User: The target is the GGDEF domain of the cyclic di-GMP phosphodiesterase PA2567 from Pseudomonas aeruginosa.

Target sequence: GALTVIAADLLPLALLNTIIRTLGYPFSNDLMLEARDRIRAELPDFTLYKISPTRFGLLLPRQQQEETESVCLRLLRAFESPVVCRGIPIKANVGLGVLPLADDTLDGDQDWLRLVVSAADDARDRGVGWARYNPP

Starting antibody Fv, numbered sequentially along each chain: VH: EVQLVQSGAEVKKPGESLKISCKGSGYTFTSYWVAWVRQMPGKGLEWMGMINIGNSVTRYSPSFQGQVTISADKSITTAYLQWSSLKASDTAMYYCARESWKKYVLLAYWGQGTLVTVSS VL: DIVMTQTPLSSPVTLGQPASISCRSSQSLLSRYGFTFLSWLQQRPGQPPRLLIYKVSNRYSGVPDRFSGSGAGTDFTLKISRVEAEDVGVYYCMQSLEQPLTFGGGTKVEIK

The two are predicted to dock like this:
């Protein structure tokens, strides 16, 4: 069956670097763990993968393809409120990318990661929350 | 078809404990939010809190935090609302309501209600 | 908490005539990501509430097209284009943007 990848980009890398400079690396780690826990509480039936310092990934198998929009809305809703880390509220700036794949496994071709991250960046830049990858 | 079946009406005295139930069916995911809503006689609706049936993560309205306990048993897709010591002011209709997972709409499906009467 | 204020409290209507119910929130219900989490519920006499409208204007499955929702930001309206006997009951707006979830006080629709 088909597989859909969702990339959740929680905040711009430049903002993460500012947080590290001003509040420290351990704070930034705790922040991402708090964000992870929030996603897990909202979507406990989905495996959450760390893709990069500001990004998480989820995989939706074929039988859940029609629920892609619901998953995206749940993720966006989860971050409507700030993430409170060590008493400091940090407002996420979420972008979600969606990439359907032809098979049910990730292969050695890493273009899928670049494509889904690109869709996530596009969603954030356009202020729409989530977007499917749209090939040129 | 999503169905929510609540436990039957209860007549209780002040100070007694009570646990009422809401059993869901007709859904393939085990992870969905079930809310409890109070309706006092002749009054409107009040959201008490909600629980994710799959992982038991619980959210309470500040008005009900510490007043009730919301719990779940995912193996039988059942949510619970419980009081350790009932008051006459707890007399009300209690509804459970479940989200529509596909539409991501909270309180989309409603149980038939459980009438709780607390009187001396 | 987001306060939801409904008007009118009671709406007596002649069969076949329209009804309009207003709901105002104390703050915008527009998500940062462009969605508005406002629902309308119907409670017929002696029955549990029933979802009519979600996300402002989407009719839920099985809801007749005489029901419509509209609005934005803080001001929302439920309309019944031609009231039927089965529409008697209490109507509630509900916001699900923030916890605690909050309801309007209700509007009773009844036949004159």
């Amino acid at each position: 069956g088909a597989l859909t990848v969702i990339a959740a980009d929680l905040l711009p890398l430049a903002l993460l670097n500012t947080i590290i400079r001003t509040l420290g690396y351990p704070f930034s780690n705790d922040l991402m763990l708090e964000a992870r826990d929030r996603i897990r509480a909202e979507l406990p039936d989905f495996t959450l993968y760390k893709i990069s310092p500001t990004r998480f990934g989820l995989l939706l198998p074929r039988q859940q393809q029609e629920e892609t929009e619901s998953v995206c809305l749940r993720l966006l809703r989860a971050f409507e409120s700030p993430v409170v880390c060590r008493g400091i509220p940090i407002k996420a700036n979420v972008g979600l990318g969606v990439l359907p794949l032809a098979d049910d496994t990730l292969d050695g071709d890493q273009d899928w990661l670049r494509l889904v991250v690109s869709a996530a960046d596009d969603a954030r830049d356009r202020g729409v929350g989530w977007a499917r990858y749209n090939p040129p | 078809e999503v169905q929510l079946v609540q436990s039957g009406a209860e007549v209780k005295k002040p100070g007694e404990s009570l646990k009422i139930s809401c059993k869901g069916s007709g859904y393939t995911f085990t992870s969905y939010w079930v809310a409890w809503v109070r309706q006092m006689p002749g009054k409107g609706l009040e959201w008490m809190g909600m629980i994710n049936i799959g992982n038991s993560v619980t959210r309470y309205s500040p008005s009900f935090q510490g007043q009730v306990t919301i719990s779940a048993d995912k193996s039988i897709t059942t949510a619970y609302l419980q009081w350790s010591s009932l008051k006459a002011s707890d007399t009300a209709m209690y509804y459970c309501a479940r989200e529509s997972w596909k539409k991501y709409v909270l309180l989309a499906y409603w149980g038939q209600g459980t009438l709780v009467t607390v009187s001396s | 908490d987001i306060v939801m204020t409904q008007t009118p409290l009671s709406s007596p209507v002649t069969l076949g005539q329209p009804a309009s119910i207003s709901c105002r929130s104390s703050q915008s219900l527009l998500s940062r990501y462009g969605f508005t989490f406002l629902s309308w519920l119907q409670q017929r006499p002696g029955q549990p509430p029933r979802l009519l409208i979600y996300k402002v204007s989407n009719r839920y499955s099985g809801v007749p097209d005489r029901f419509s929702g509209s609005g934005a930001g803080t001001d929302f309206t439920l309309k019944i284009s031609r009231v039927e006997a089965e529409d008697v009951g209490v109507y509630y707006c509900m916001q699900s943007l923030e916890q605690p979830l909050t309801f309007g006080g209700g509007t009773k629709v009844e036949i004159k």

Expert: All structures and binding outcomes here are predictions, with no measurements behind them.

User: What does VH S100T+Y104F do in the first trial?

Expert: VH S100 grazes target R74, and VH Y104 rests against target S70, L73, R74 and R77. Predicted binding is unchanged, so the starting design remains the reference. VH T100 makes a backbone hydrogen bond to R74, and VH F104 keeps the packing except at S70, suggesting that the ring matters more than its hydroxyl.

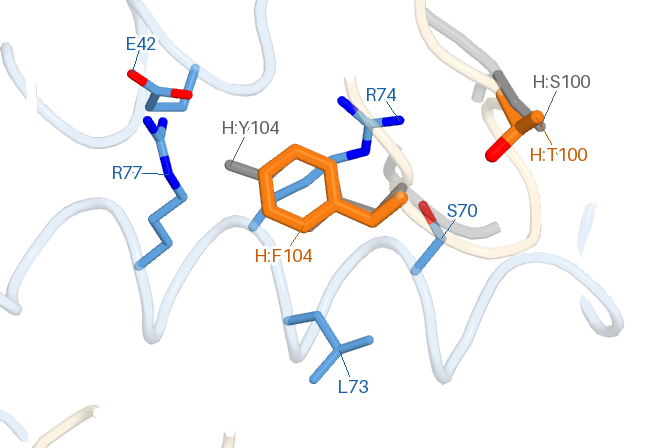
VH S100T+Y104F, with old side chains gray, new ones orange, and target E42, S70, L73, R74 and R77 blue. Dashes in these pictures mark polar contacts in a single prediction; the discussion ignores those that don't recur across predictions.

User: What about VH W101D + VL S31R?

Expert: VH W101 lies against target L43, F46, E67 and R74, while VL S31 brushes target E80. The pair is predicted to bind far worse. No reliable pose emerges, and neither substitution can be singled out.

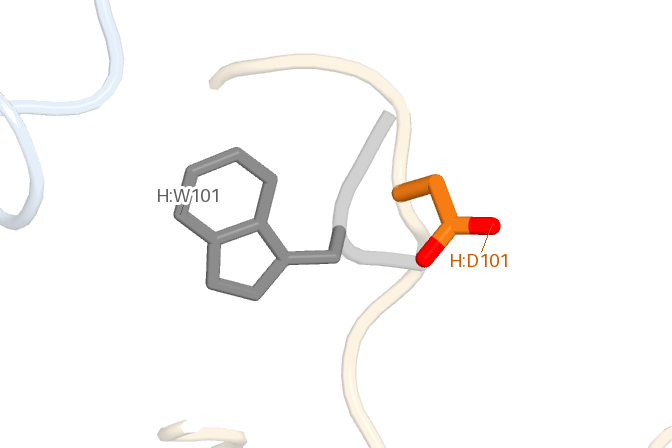
VH W101D, with the old binder overlaid on the new pose and no target residue near enough to draw.

User: And VL F35W?

Expert: VL F35 contacts target L73. The variant scores about level with the reference. Tryptophan keeps L73, reaches target W130 and hydrogen-bonds to target E69, but losses elsewhere may offset these gains.

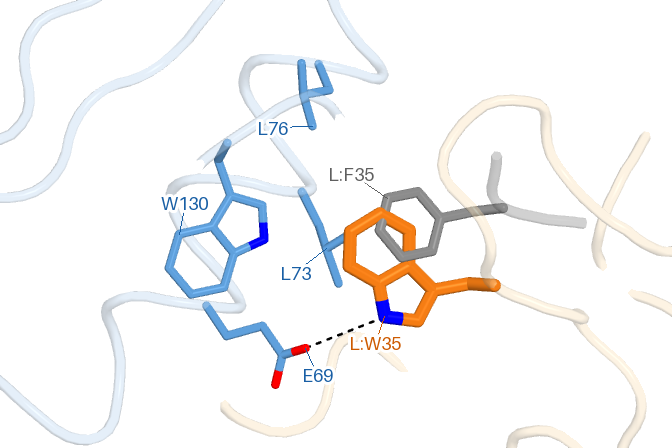
VL F35W beside target E69, L73, L76 and W130.

User: How does VL S31N+Y33F fare?

Expert: VL S31 skims target E80, and VL Y33 sits against target L76 and G129. Together the substitutions are computed to be strongly unfavorable. Both look chemically mild, and without a dependable pose, contacts cannot explain the drop.

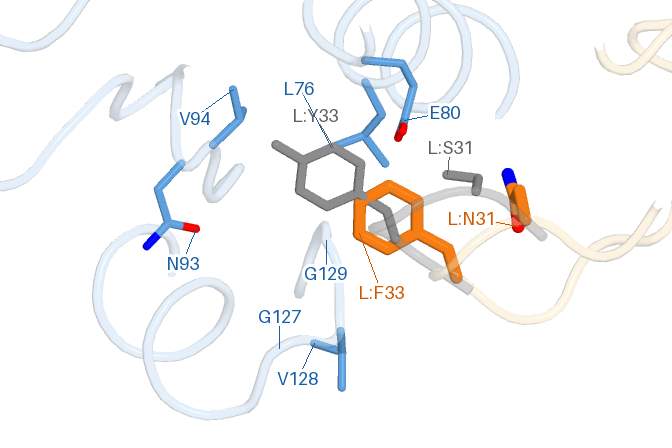
VL S31N+Y33F with target L76, E80, V94 and G129.

User: What happens with VH F29N+Y104D?

Expert: VH F29 touches target Q64 and E67, and VH Y104 lies along the target helix from S70 to R77. Predicted binding is greatly reduced. The pose is uncertain, but trading two rings for short polar groups plausibly removes needed packing.

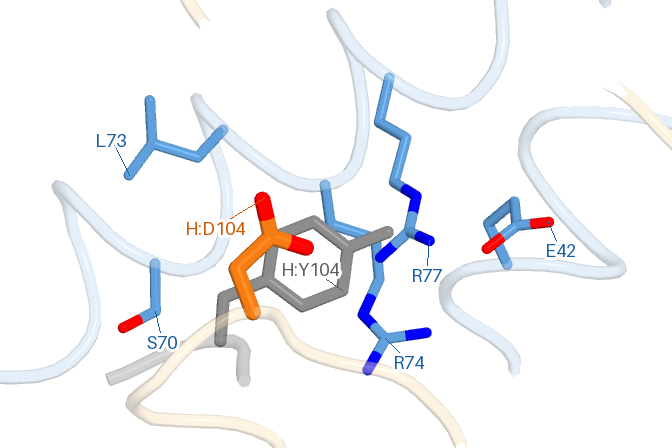
VH Y104D with target S70, L73, R74 and R77.

User: And VL S31V alone?

Expert: VL S31 has only marginal contact with target E80. Valine is expected to hurt badly, and no trustworthy pose results. Perhaps this CDR-L1 position needs a small polar residue to hold the loop's shape, which could also account for both earlier pairs that replace it.

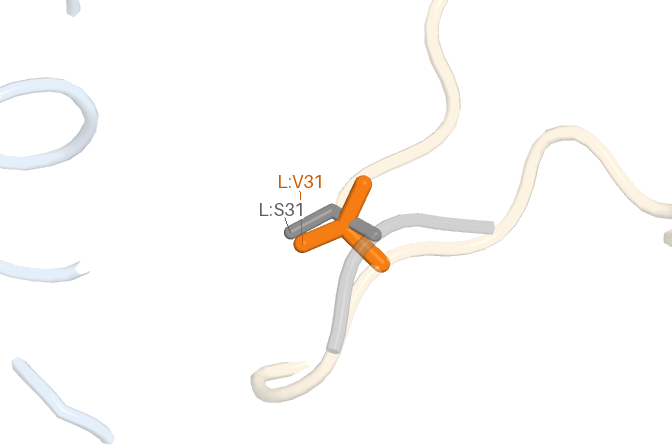
VL S31V, with the old binder superposed on the new pose and no target residue in drawing range.

User: What does VL Y33M do?

Expert: VL Y33 leans on target L76 and G129. Methionine is inferior by the score. It reaches both residues, but a flexible chain may fit them less well than a flat ring, and several VH contacts also shift.

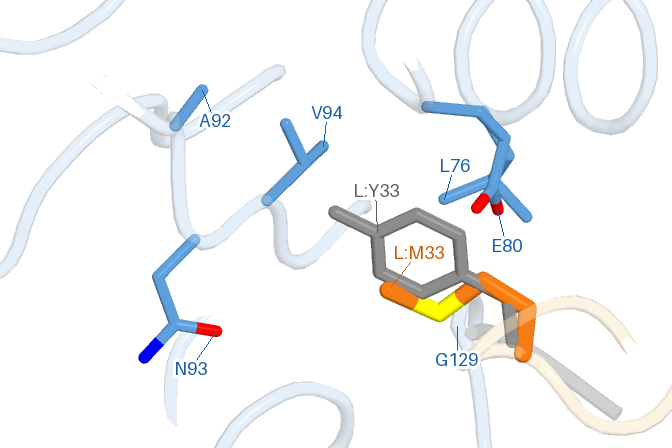
VL Y33M near target L76, V94 and G129.

User: How about VH F29R+L106Q?

Expert: VH F29 meets target Q64 and E67, while VH L106 has no lasting target contact. This pair is predicted to bind better and becomes the reference. VH R29 forms salt bridges with target D45 and E67, whereas VH Q106 makes no steady contact. Matching an acidic patch with a positive charge is the likely reason, though the trial does not separate the substitutions.

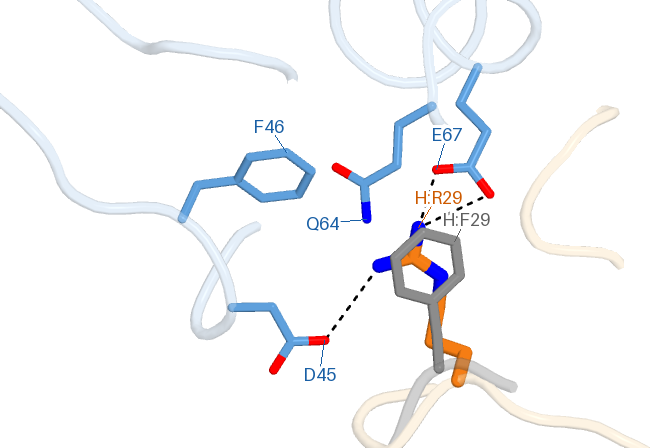
VH F29R with target D45, F46, Q64 and E67.

User: What comes of VH N52Y+Y104F?

Expert: VH N52 grazes target A41 and P44, and VH Y104 covers target S70, L73, R74 and R77. Predicted binding stays about the same, so neither substitution is kept. VH Y52 settles against P44, and VH F104 preserves the helix packing, again suggesting a dispensable hydroxyl.

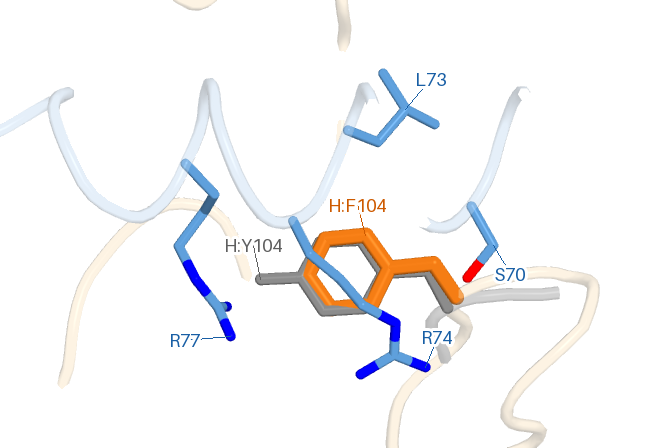
VH Y104F against target S70, L73, R74 and R77.

User: And VH R29F+Y104S?

Expert: VH R29 pairs with target D45 and E67, and VH Y104 spans the helix around target L73. The variant is far inferior by the score, with no credible pose. Losing either the charge or the ring could contribute, but the starting design docks with VH F29, which casts suspicion on VH Y104S.

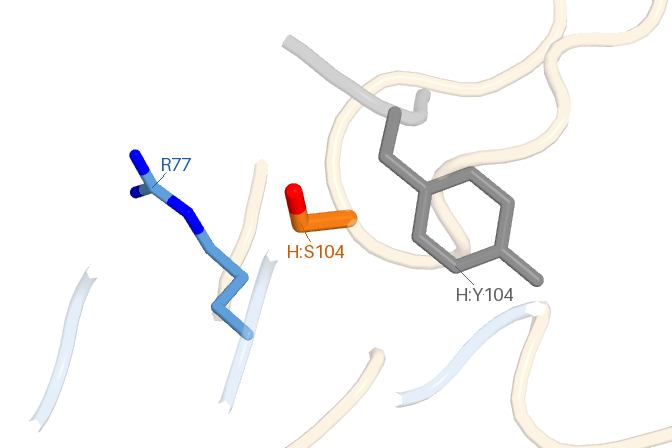
VH Y104S near target R77, with the old binder overlaid on the new pose.

User: What about VL F37E?

Expert: VL F37 rests on target R77. The substitution is computed to be neutral and is not kept. Despite its opposite charge, glutamate makes no steady contact with R77. A new hydrogen bond from VL S31 to target E80 may compensate.

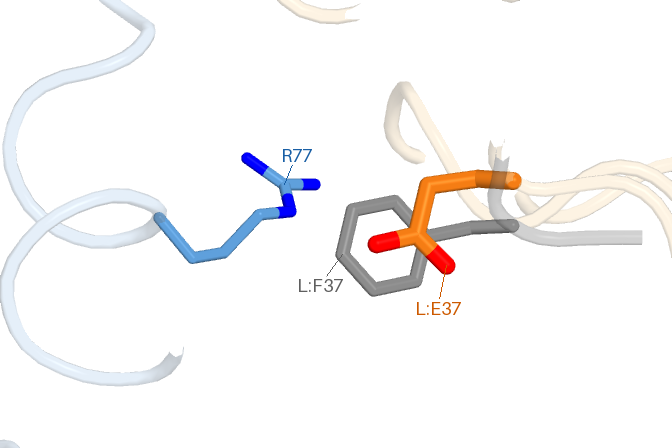
VL F37E with target R77.

User: How does VH N55V compare?

Expert: In the reference, VH N55 sits against target P44. Predicted binding is essentially unchanged. Valine keeps that contact and nearby VH residues join it, perhaps balancing the lost salt bridge between VH R29 and target E67.

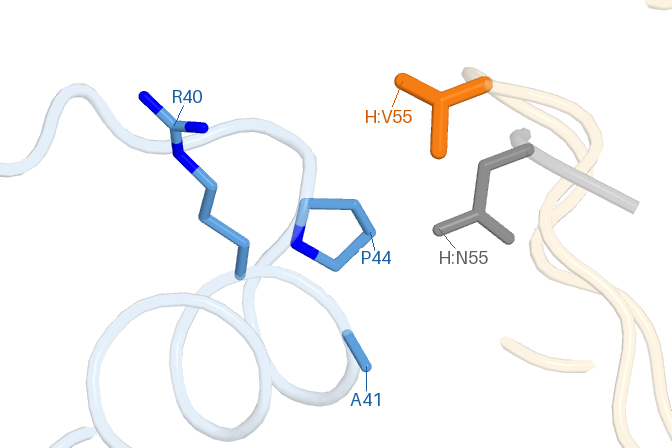
VH N55V near target R40, A41 and P44.

User: And VH N55I + VL R32Y?

Expert: VH N55 touches target P44, while VL R32 hydrogen-bonds with target F79, E80 and A92 and lies near target K91. The score roughly ties with the reference. VH I55 retains P44, but VL Y32 only skims E80 and K91. Relief of repulsion from K91 may help offset the lost bonds.

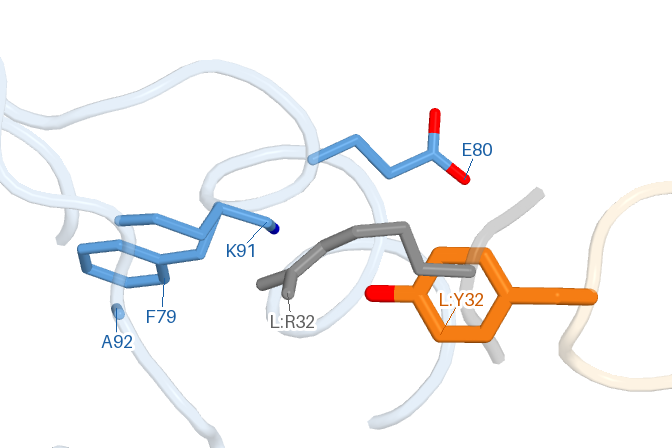
VL R32Y with target F79, E80, K91 and A92.

User: What does VH W101I + VL Y33R do?

Expert: VH W101 nestles among target L43, F46, E67, S70, V71 and R74. VL Y33 contacts target L76, V94 and G129 and hydrogen-bonds to the V94 backbone. The pair is expected to hurt severely, leaving no reliable pose. A charge on the largely nonpolar L76 and V94 patch may be costly, though the substitutions are not separated.

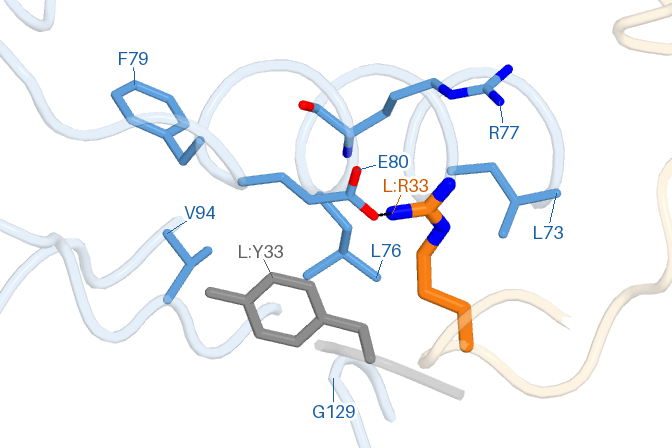
VL Y33R with target L76, E80, V94 and G129.

User: What about VH W101D by itself?

Expert: VH W101 has that same broad footprint, including backbone hydrogen bonds to target S70 and R74. Surprisingly, predicted binding is about unchanged, and the reference stands. Aspartate only brushes target E67 and S70, but VH S31 gains a hydrogen bond to target D45 and VH W33 meets target E42, possibly compensating. This points to VL S31R in the second trial, although the reference there differs.

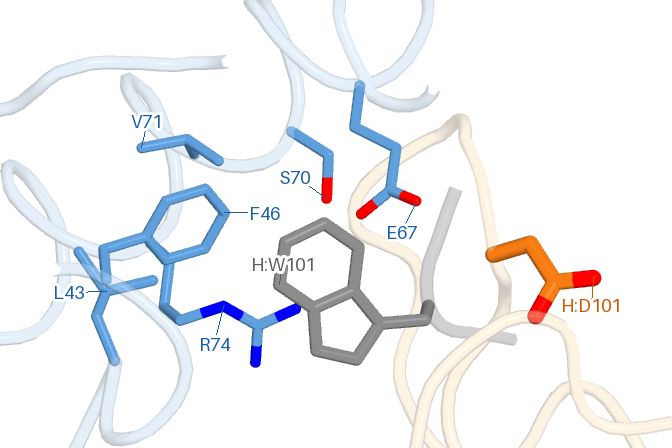
VH W101D with target L43, F46, E67, S70, V71 and R74.

User: How does VL S96Y fare?

Expert: In the reference, VL S96 scarcely reaches target R77. Predicted binding is improved, and the substitution is carried forward. Tyrosine also only grazes R77, but VH Y104 gains a hydrogen bond to that residue, so the benefit may come indirectly through loop positioning.

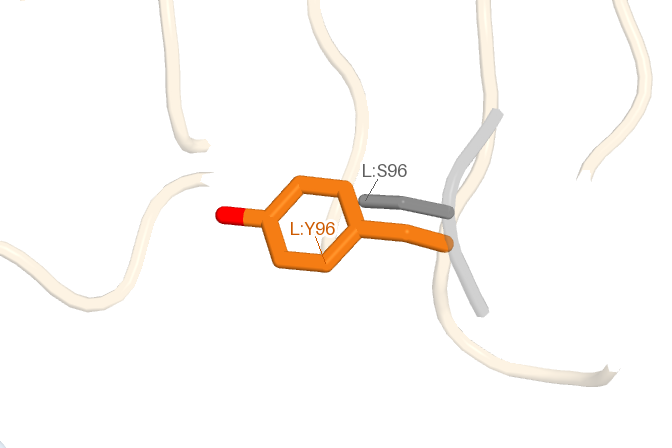
VL S96Y, with no target residue close enough to show.

User: And VH W33Y+S100D?

Expert: VH W33 lightly touches target A41, E42 and R74, and VH S100 skims R74. The pair is expected to help slightly and becomes the reference. VH Y33 packs against E42 and hydrogen-bonds to it, VH D100 still only grazes R74, and VH Y104 loses its hydrogen bond to target R77. The E42 contact may explain the small gain, but neither substitution is tested alone.

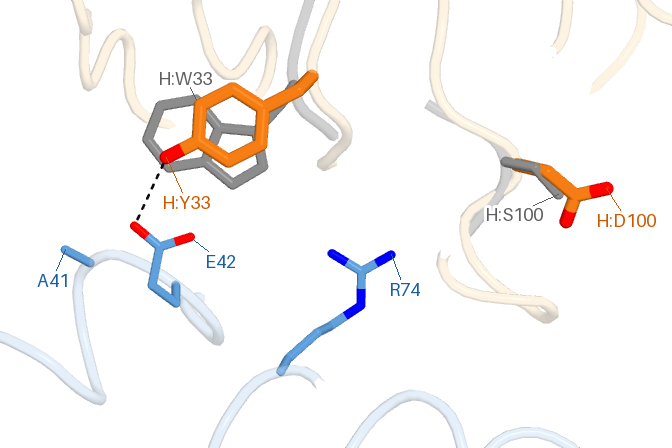
VH W33Y+S100D with target A41, E42 and R74.

User: Which design is best overall?

Expert: The one carrying VH F29R+W33Y+S100D+L106Q and VL S96Y, which is predicted to bind far better than the start.

Final sequence: VH: EVQLVQSGAEVKKPGESLKISCKGSGYTRTSYYVAWVRQMPGKGLEWMGMINIGNSVTRYSPSFQGQVTISADKSITTAYLQWSSLKASDTAMYYCAREDWKKYVQLAYWGQGTLVTVSS VL: DIVMTQTPLSSPVTLGQPASISCRSSQSLLSRYGFTFLSWLQQRPGQPPRLLIYKVSNRYSGVPDRFSGSGAGTDFTLKISRVEAEDVGVYYCMQYLEQPLTFGGGTKVEIK

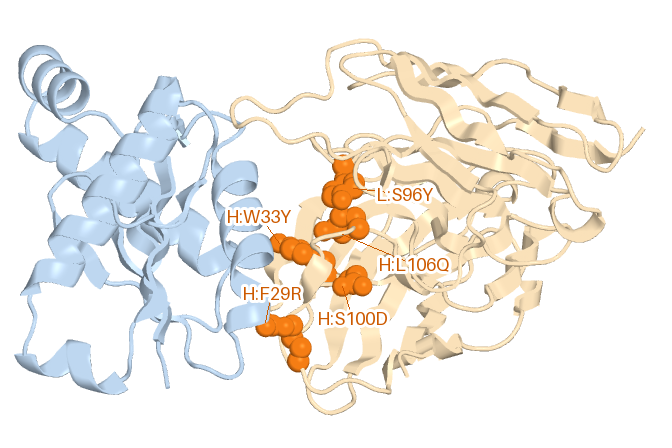
The final complex, with the target pale blue, the binder pale orange and side chains that differ from the start as orange spheres.

User: What does this target want from a binder?

Expert: The predictions favor aromatic packing flanked by complementary charges. VH position 104 suits a ring against target L73, R74 and R77, and VL position 33 prefers tyrosine to methionine by target L76 and G129. In the final model, VH R29 pairs with target D45 and E67, VH R59 with target E42, VH K102 with target E66, and VH E99 with target R74, though the last three pairings are untested. Tyrosine is also favored at VL position 96, and possibly at VH position 33.

Contact alone is a poor guide: the extensively packed VH W101 can give way to aspartate, and VL F37 and VH N55 tolerate change, yet every variant replacing the barely engaged VL S31 is predicted to bind far worse. The predictions favor keeping that serine and, on evidence from paired substitutions only, avoiding short polar residues at VH position 104 and arginine at VL position 33.